# Reshaping an antibody interface on a clostridial 4Fe-4S binding protein

The starting design was an antibody Fv that engaged a 4Fe-4S binding protein from Clostridia through both variable domains. The structures and binding outcomes are all computer predictions, not measurements. Numbering is sequential along each chain.

Target: MTCHFKILLNEKWCKDCGICAAYCPKTVLVINEMKKLIVAGEEKCIGCGLCEFRCPDMAITVEKREVK

Starting Fv: VH: QVQLVQSGAEVKKPGASVKVSCKASGYTFTDYFLSWVRQAPGQGIEWMGWILPLLGRTNYAQKVQGRVTMTTDRSTSTAYMDLRSLRSDDTAVYYCAREAEVVVGFDDEDDNKYVWGQGTTVTVSS VL: DVVMTQSPLSLPVTLGQPASISCRSSQSLLDDDGDSDLNWFQQRPGQSPRRLIYKASNRDSGVPDRFSGSGSGTDFTLKISRVEAEDVGFYYCMQDAGLYSTFGGGTKVEIK

This is the structural model for those sequences.
């Protein structure tokens, strides 16, 4: 059984504060040179949930997806 | 001082289960990933998985998926690794390790250290 | 799974001389910051492992500066500039770039 994680970013709620990027142990979430949050490496996500837990605007959801 | 103290050696028969404990002290238990690895006699190190105590999230190596459960008791700062349906090739020294990074705005020397328990020998024999 | 291949498997060295251990991964370990998620561990005889190097080239606190790591992507090297008697033991690379971590097979360093 193989799984992947999908990061769902609500761009209306996200304030680009960078807290989720600071907590991401695999550098999946980054603030780019335009000071915008981007999902830059979703395939490397380990599903720890730190970004969901720490986001003060509740703009991020991490969903587990199984590959058949 | 960061310290991980593991339970004592175990001798088990094939088909049984073993539960190894890892008691943590000297740091905020919830704020670090805790990994389990094992090392069969005369062989290298095999990663088994991790748990994040803060959220109870786990991830297991494919080879042990379905046979392993990793848990914590936050009130005692203790992690557990339960391995079921034991086989002779599960004979190994099992280690818990605190990973170096919860990474959040804290540059303490202790936050940059990967810390290991002393190991627990599990022998599976008929 | 990402396969980590170390060489040599056994490394007899003379005290005071340099030693070099190679580790190659079957897939790139680069993250989006340009760091490589490659660690080096030392295991002295009869002891638990300890981490020496993280992100390919950063020494952990308390690790002597005779240890250095280099490399990026798929090819990595641990160097000991002047081997001391206490450096005897096994050395392992480990990748943690994704969902599953894997160790190399190990390199035994011994004094000849």
């Amino acid at each position: 059984m193989t799984c992947h994680f999908k990061i769902l970013l609500n761009e209306k709620w996200c304030k680009d504060c960078g807290i989720c990027a600071a907590y991401c142990p695999k550098t999946v979430l980054v603030i780019n040179e335009m000071k915008k949050l981007i999902v830059a490496g979703e395939e490397k996500c380990i599903g720890c949930g730190l970004c969901e837990f720490r986001c003060p605007d509740m703009a991020i959801t991490v969903e587990k997806r199984e590959v058949k | 001082q960061v310290q991980l103290v593991q339970s004592g050696a175990e001798v088990k028969k094939p088909g049984a289960s073993v539960k190894v404990s890892c008691k943590a002290s000297g740091y905020t238990f919830t704020d670090y990933f805790l990994s389990w690895v094992r090392q069969a006699p005369g062989q290298g190190i095999e990663w088994m998985g991790w748990i994040l105590p803060l959220l109870g999230r786990t991830n297991y190596a494919q080879k042990v998926q379905g046979r392993v459960t990793m848990t914590t008791d936050r009130s005692t700062s203790t992690a557990y690794m339960d391995l079921r349906s034991l086989r002779s090739d599960d004979t190994a020294v099992y280690y818990c390790a605190r990973e170096a990074e919860v990474v959040v705005g804290f540059d303490d020397e202790d936050d940059n250290k990967y810390v290991w328990g002393q190991g627990t020998t599990v022998t599976v024999s008929s | 799974d990402v396969v980590m291949t170390q060489s040599p498997l056994s490394l007899p060295v003379t005290l005071g001389q340099p030693a070099s251990i190679s580790c190659r991964s079957s897939q790139s370990l680069l993250d989006d910051d340009g760091d490589s998620d490659l660690n080096w561990f030392q295991q002295r005889p009869g002891q638990s492992p300890r981490r020496l190097i993280y992100k390919a080239s950063n020494r952990d606190s308390g690790v002597p500066d005779r240890f250095s790591g280099s490399g990026s992507g798929t090819d990595f090297t641990l160097k000991i500039s002047r081997v001391e008697a206490e450096d005897v033991g096994f050395y392992y690379c480990m990748q943690d770039a994704g969902l599953y971590s894997t160790f190399g097979g190990g390199t035994k360093v011994e004094i000849k």

VH Phe33 and Trp50 lay against the target loop carrying Ile46 and Cys48, while VH Leu52, Leu54 and Leu55 covered Leu50 and Phe53 on the adjoining helix. VH Arg57 formed a salt bridge with target Glu52 and a hydrogen bond to the Gly47 backbone. VL faced a more polar surface around target Lys26, Thr27 and Lys44, with VL Leu99 reaching Cys3, Phe5 and Ile46.

Each mutant was compared with its parent sequence, the best design up to that point.

## 1. VH 54 and VL 31, 97, 98

Relative to the parent sequence, VH Leu54→His/VL Asp31→Ser/VL Ala97→Val/VL Gly98→Tyr made the Fv a poorer predicted binder. VH Leu54 had rested on target Phe53, and the VL residues had only grazed the target. A more polar histidine may have suited that phenyl ring less well, but the mutant could not be placed reliably, leaving the cause open.

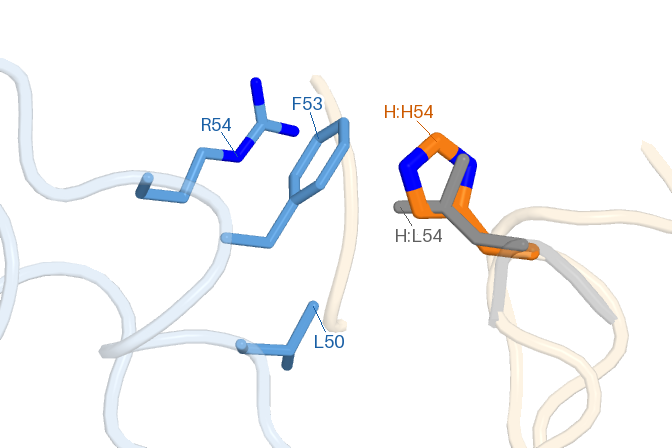
VH Leu54→His near target Leu50, Phe53 and Arg54, with the old side chain gray, the new one orange and target residues blue. These views use one predicted model apiece and draw its polar contacts as dashes; a bond that most other predictions lack is treated as absent in the text.

## 2. VH 55 and VL 33, 97, 99

VH Leu55→Ile/VL Asp33→Gln/VL Ala97→Tyr/VL Leu99→Ala: a better binder, by prediction, and the new parent sequence. Where VL Ala97 had hardly reached the target, tyrosine lay against Glu43 and Lys44 and hydrogen-bonded to Glu43. VH Ile55 kept target Phe53, VL Gln33 kept Thr27, and the smaller VL Ala99 touched His4 and Phe5.

VL Asp31 and Asp37 also gained salt bridges to target Lys44 and Lys26, respectively, while the VL Leu30 backbone lost its bond to Lys44. The tyrosine was a plausible contributor, though it was not tested alone.

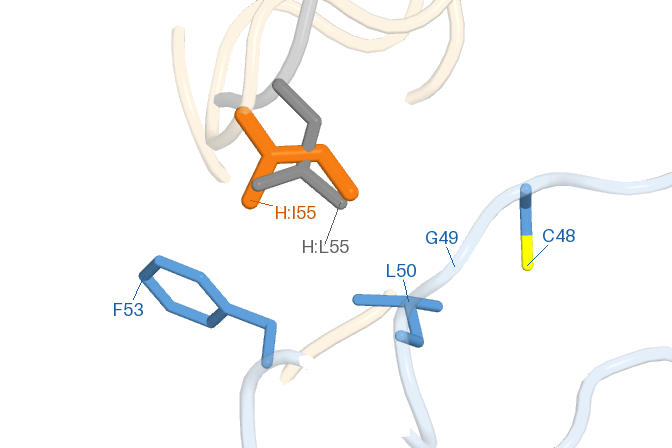
VH Leu55→Ile beside target Gly49, Leu50 and Phe53.

## 3. VH 52, 55

VH Leu52→Phe/VH Ile55→Trp rendered the Fv far less potent in predicted binding. The aliphatic originals had fitted against target Leu50 and Phe53. No dependable binding mode emerged, so crowding of the helix by the larger rings was only an inference.

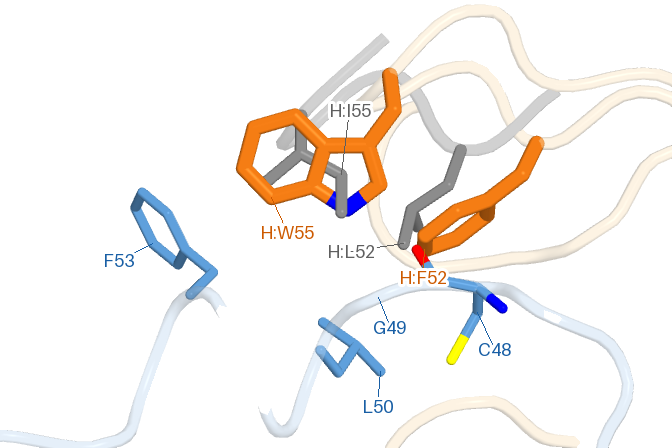
VH Leu52→Phe/VH Ile55→Trp near target Cys48, Leu50 and Phe53.

## 4. VL 31, 97

Against the parent sequence, VL Asp31→Glu/VL Tyr97→His gave a poorer predicted binder. Neither new side chain held a stable contact, so the salt bridge to target Lys44 and the tyrosine's grip on Glu43 and Lys44 disappeared. VL Gln33 also left target Thr27, and VL Asp37 lost Lys26. Keeping a charge and a ring apparently did not make up for altered reach.

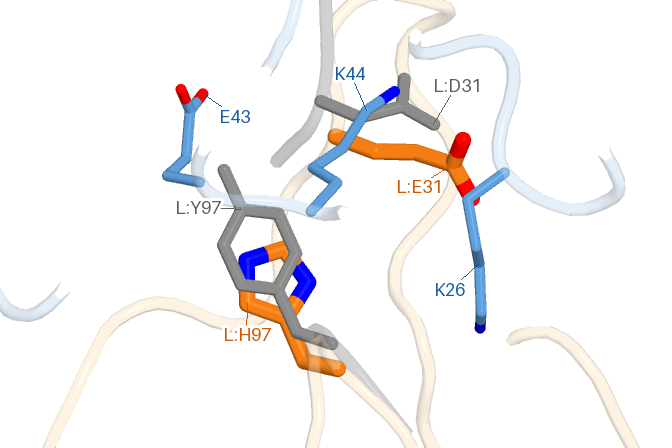
VL Asp31→Glu/VL Tyr97→His near target Lys26, Glu43 and Lys44.

## 5. VH 33, 50 and VL 32, 100

VH Phe33→Met/VH Trp50→Ile/VL Asp32→Phe/VL Tyr100→Val: a worse binder in the model. VH Met33 retained target Ile46 but not Pro25 or Cys48, VH Ile50 and VL Val100 made no lasting contact, and VH Arg57 lost its bond to the Gly47 backbone.

VL Phe32 did settle on target Thr27, Val30 and Ala40, replacing an aspartate that had bonded to the Gly41 backbone but sat close to the like-charged Glu43. The lost aromatic cover on the Ile46–Cys48 loop probably outweighed any gain there.

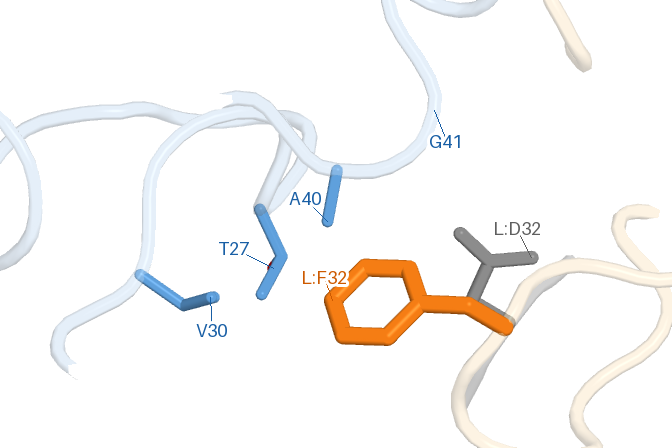
VL Asp32→Phe with target Thr27, Val30, Ala40 and Gly41.

## 6. VL 32, 37

VL Asp32→Ile/VL Asp37→Trp rendered the Fv more potent in predicted binding, and both substitutions were carried forward. VL Ile32 rested on target Ala40, giving up the Gly41 hydrogen bond but removing the negative charge near Glu43. VL Trp37 traded a salt bridge with target Lys26 for packing against both Lys26 and Lys44, whose long methylene stems suit an indole ring. VL Gln33 gained hydrogen bonds to target Lys44 and the Thr27 backbone. Either substitution, or both, could have driven the improvement.

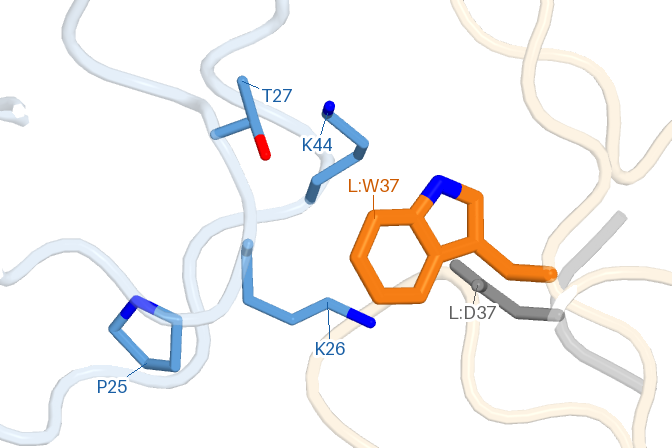
VL Asp37→Trp with target Lys26, Thr27 and Lys44.

## 7. VH 104 and VL 28, 96, 97

Compared with the parent sequence, VH Val104→Arg/VL Ser28→Pro/VL Asp96→Asn/VL Tyr97→Ile made the Fv a much poorer predicted binder. Its position on the target was uncertain. Isoleucine could not have supplied the side-chain hydrogen bond from VL Tyr97 to target Glu43, and VH Arg104 might have been repelled by target Arg54. VL Asp96 had bonded to target Lys26 through its backbone, which asparagine could in principle still do.

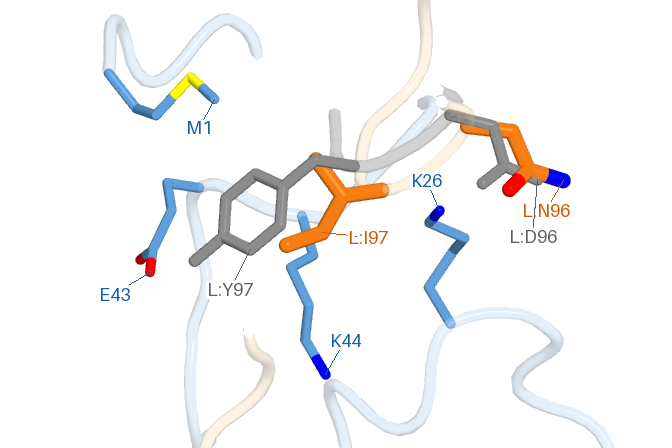
VL Asp96→Asn/VL Tyr97→Ile laid onto the parent's pose, near target Lys26, Glu43 and Lys44.

## 8. VH 103

VH Val103→Thr: essentially no change in predicted binding, so valine stayed. The similarly shaped but more polar threonine left target Leu50 and only brushed Tyr23, and VH Ile55 slipped off Gly49. These contacts seemed to contribute little.

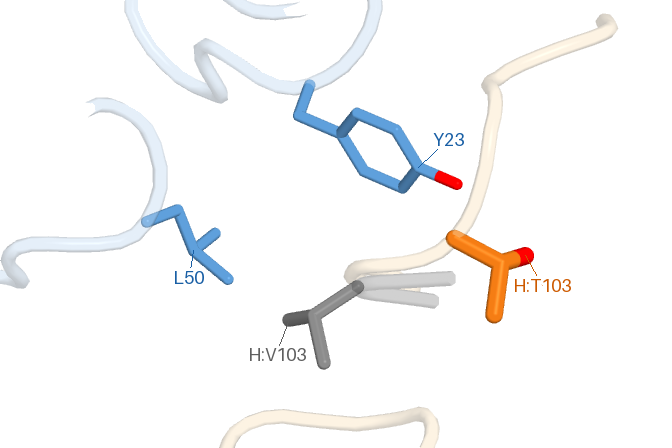
VH Val103→Thr near target Tyr23 and Leu50.

## 9. VH 33, 103 and VL 31, 99

VH Phe33→His/VH Val103→Tyr/VL Asp31→Ser/VL Ala99→Tyr left the Fv far less potent in predicted binding. The model gave no trustworthy complex. Histidine made VH 33 more polar where it had met target Pro25, Ile46, Cys48 and Leu50, and VL Ser31 lacked the charge to pair with Lys44. The tyrosines also added bulk near target Leu50 and Phe5. Any of these could have mattered.

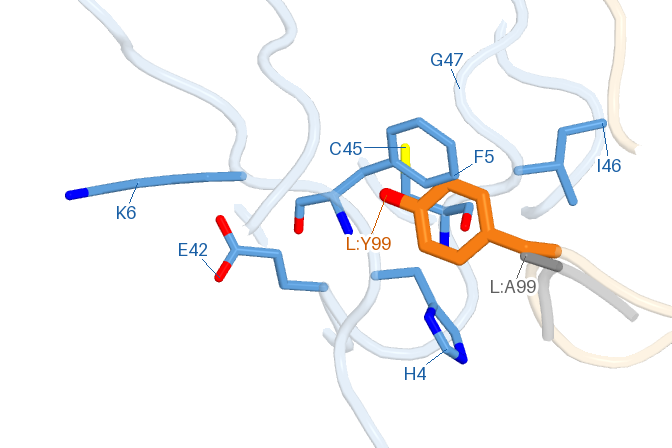
VL Ala99→Tyr laid onto the parent's pose, near target His4, Phe5 and Ile46.

## 10. VH 103 and VL 37, 98, 100

Relative to the parent sequence, VH Val103→Ile/VL Trp37→Ser/VL Gly98→Asp/VL Tyr100→Asp produced a much poorer predicted binder. VL Ser37 scarcely reached target Lys26 and no longer covered Lys44, and VL Gln33 lost its hydrogen bonds. VH Ile103 touched target Tyr23 as well as Leu50, and both aspartates met His4, VL Asp100 through a hydrogen bond. These contacts apparently could not offset the disruption around the lysines.

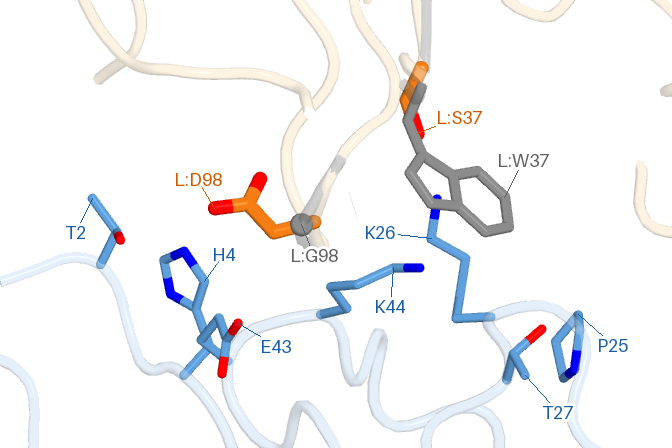
VL Trp37→Ser/VL Gly98→Asp near target His4, Lys26 and Lys44.

## 11. VL 31

VL Asp31→Glu: a worse binder, as computed. This time the glutamate preserved both the packing and the salt bridge with target Lys44, but VL Trp37 lost its contact with that lysine. The extra methylene may have disturbed an arrangement in which aspartate and tryptophan shared Lys44.

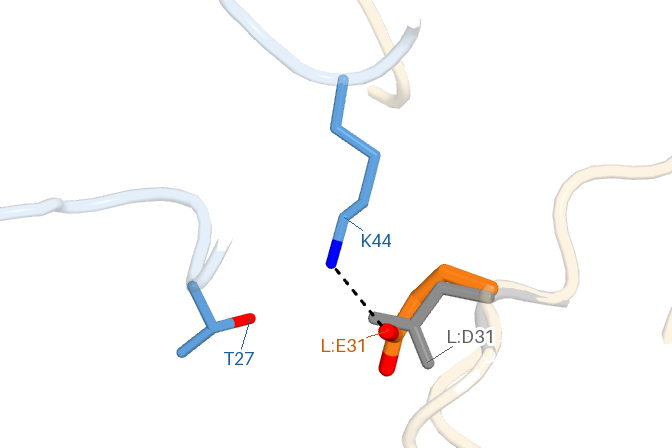
VL Asp31→Glu with target Thr27 and Lys44.

## 12. VH 55, 59, 104 and VL 100

VH Ile55→Val/VH Asn59→Phe/VH Val104→Asp/VL Tyr100→Ser rendered the Fv much less potent in predicted binding. VH Ile55 had by now spanned target Gly49, Leu50 and Phe53, whereas the shorter valine reached only Phe53. VL Ser100 gave up the contact with target His4, and VH Asp104 found no stable partner. VH Phe59 gained a contact with target Phe5, but the individual effects could not be separated.

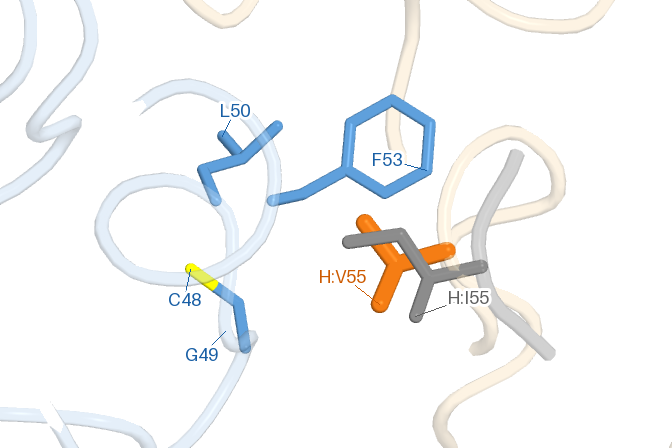
VH Ile55→Val beside target Gly49, Leu50 and Phe53.

## 13. VH 105

Next to the parent sequence, VH Gly105→Leu gave a roughly equivalent predicted binder and was not kept. Glycine had skimmed target Tyr23, and leucine merely skimmed Ala22 and Tyr23. At this rim of the interface, added hydrophobic bulk apparently found little to bury.

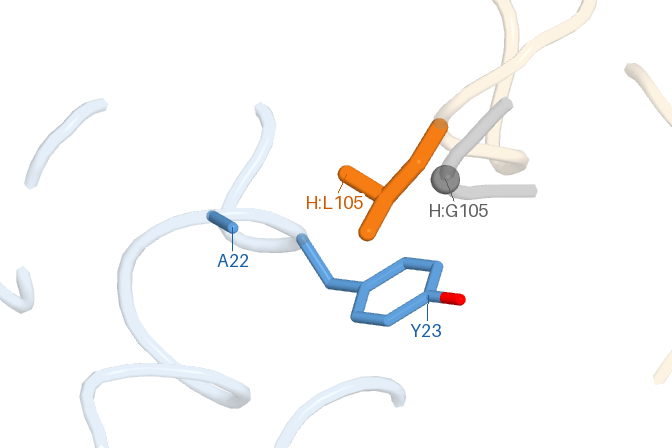
VH Gly105→Leu near target Ala22 and Tyr23.

## 14. VH 59

VH Asn59→Phe: a better binder, by prediction, and the next parent sequence. Asparagine had only grazed target Ile46, whereas the phenyl ring lay against Cys3 and Phe5, a nonpolar patch on the N-terminal strand.

The neighbors rearranged too. VH Gln62 hydrogen-bonded to the target Met1 backbone, and VL Tyr100 moved from His4 to Thr2 and Cys3, bonding to the Cys3 backbone. VL Tyr97 let go of target Met1, and VL Ala99 of His4. Since this substitution helped alone, the loss in mutant 12 probably arose from its companions or their combination with it.

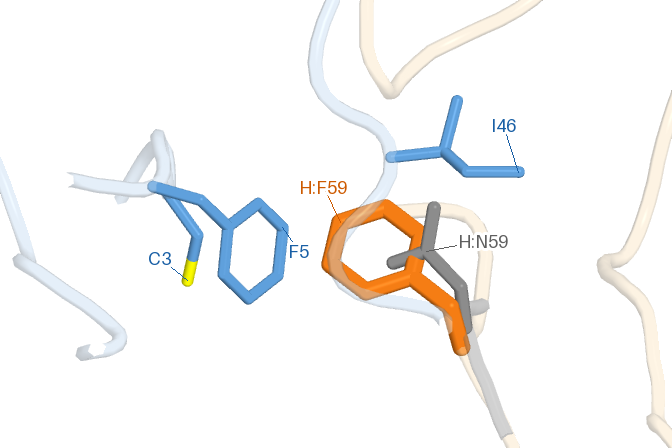
VH Asn59→Phe with target Cys3, Phe5 and Ile46.

## 15. VH 54, 103, 104 and VL 31

VH Leu54→Pro/VH Val103→Pro/VH Val104→Phe/VL Asp31→Asn rendered the Fv far less potent in predicted binding. No convincing pose was found to explain this. The prolines might have distorted the VH loops facing target Phe53 and Leu50, and neutral VL Asn31 could not have kept the salt bridge to Lys44.

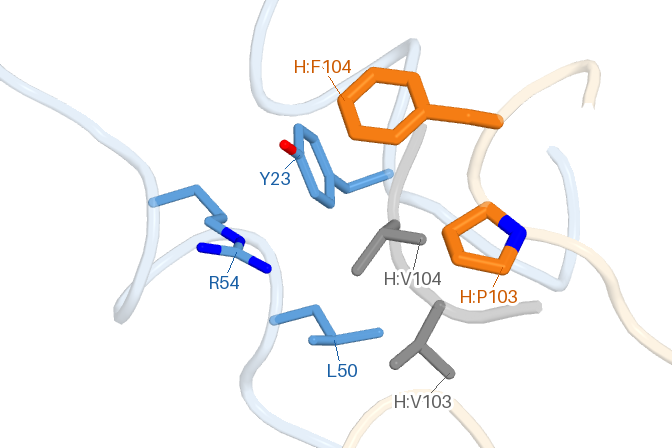
VH Val103→Pro/VH Val104→Phe laid onto the parent's pose, near target Tyr23, Leu50 and Arg54.

## The resulting design

Mutant 14 was the best overall, with a confidently modelled interface and far better predicted binding than the start. It carried VH Leu55→Ile/VH Asn59→Phe and VL Asp32→Ile/VL Asp33→Gln/VL Asp37→Trp/VL Ala97→Tyr/VL Leu99→Ala.

Final Fv: VH: QVQLVQSGAEVKKPGASVKVSCKASGYTFTDYFLSWVRQAPGQGIEWMGWILPLIGRTFYAQKVQGRVTMTTDRSTSTAYMDLRSLRSDDTAVYYCAREAEVVVGFDDEDDNKYVWGQGTTVTVSS VL: DVVMTQSPLSLPVTLGQPASISCRSSQSLLDIQGDSWLNWFQQRPGQSPRRLIYKASNRDSGVPDRFSGSGSGTDFTLKISRVEAEDVGFYYCMQDYGAYSTFGGGTKVEIK

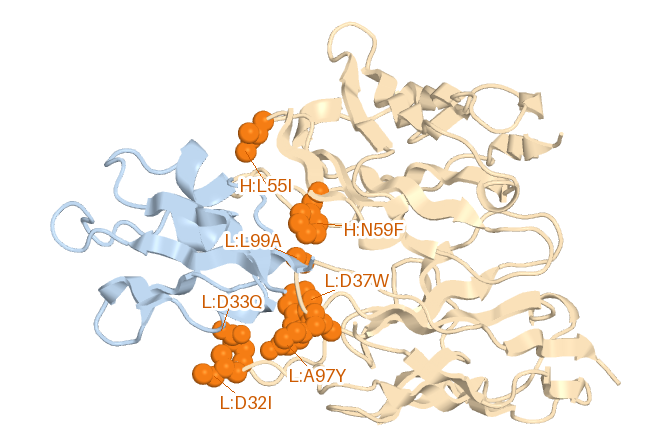
The final complex, with the target pale blue, the Fv pale orange and side chains that differ from the start as orange spheres.

## What the target wanted

On the VH side, the predictions favored aromatics at 33 and 50 over the target's Ile46–Cys48 loop, medium-sized aliphatics at 52, 54 and 55 along Leu50 and Phe53, and phenylalanine at 59 on Cys3 and Phe5. VH Arg57 remained paired with target Glu52, though it was never varied.

On the VL side, they favored surrounding target Lys44 with a short acid at 31, glutamine at 33, tryptophan at 37 and tyrosine at 97, the last also bonding to Glu43. The best design had a nonpolar VL 32 on target Ala40, a small VL 99 on Phe5 and tyrosine at VL 100 along the N-terminal strand.

The predictions disfavored lengthening VL Asp31, as well as combinations that neutralized it, removed the interface aromatics or put large rings at VH 52 and 55. Single substitutions at VH 103 and 105 made little difference. The firmest preferences were VH Phe59 over asparagine and VL Asp31 over glutamate, each tested alone; the others rested on grouped substitutions.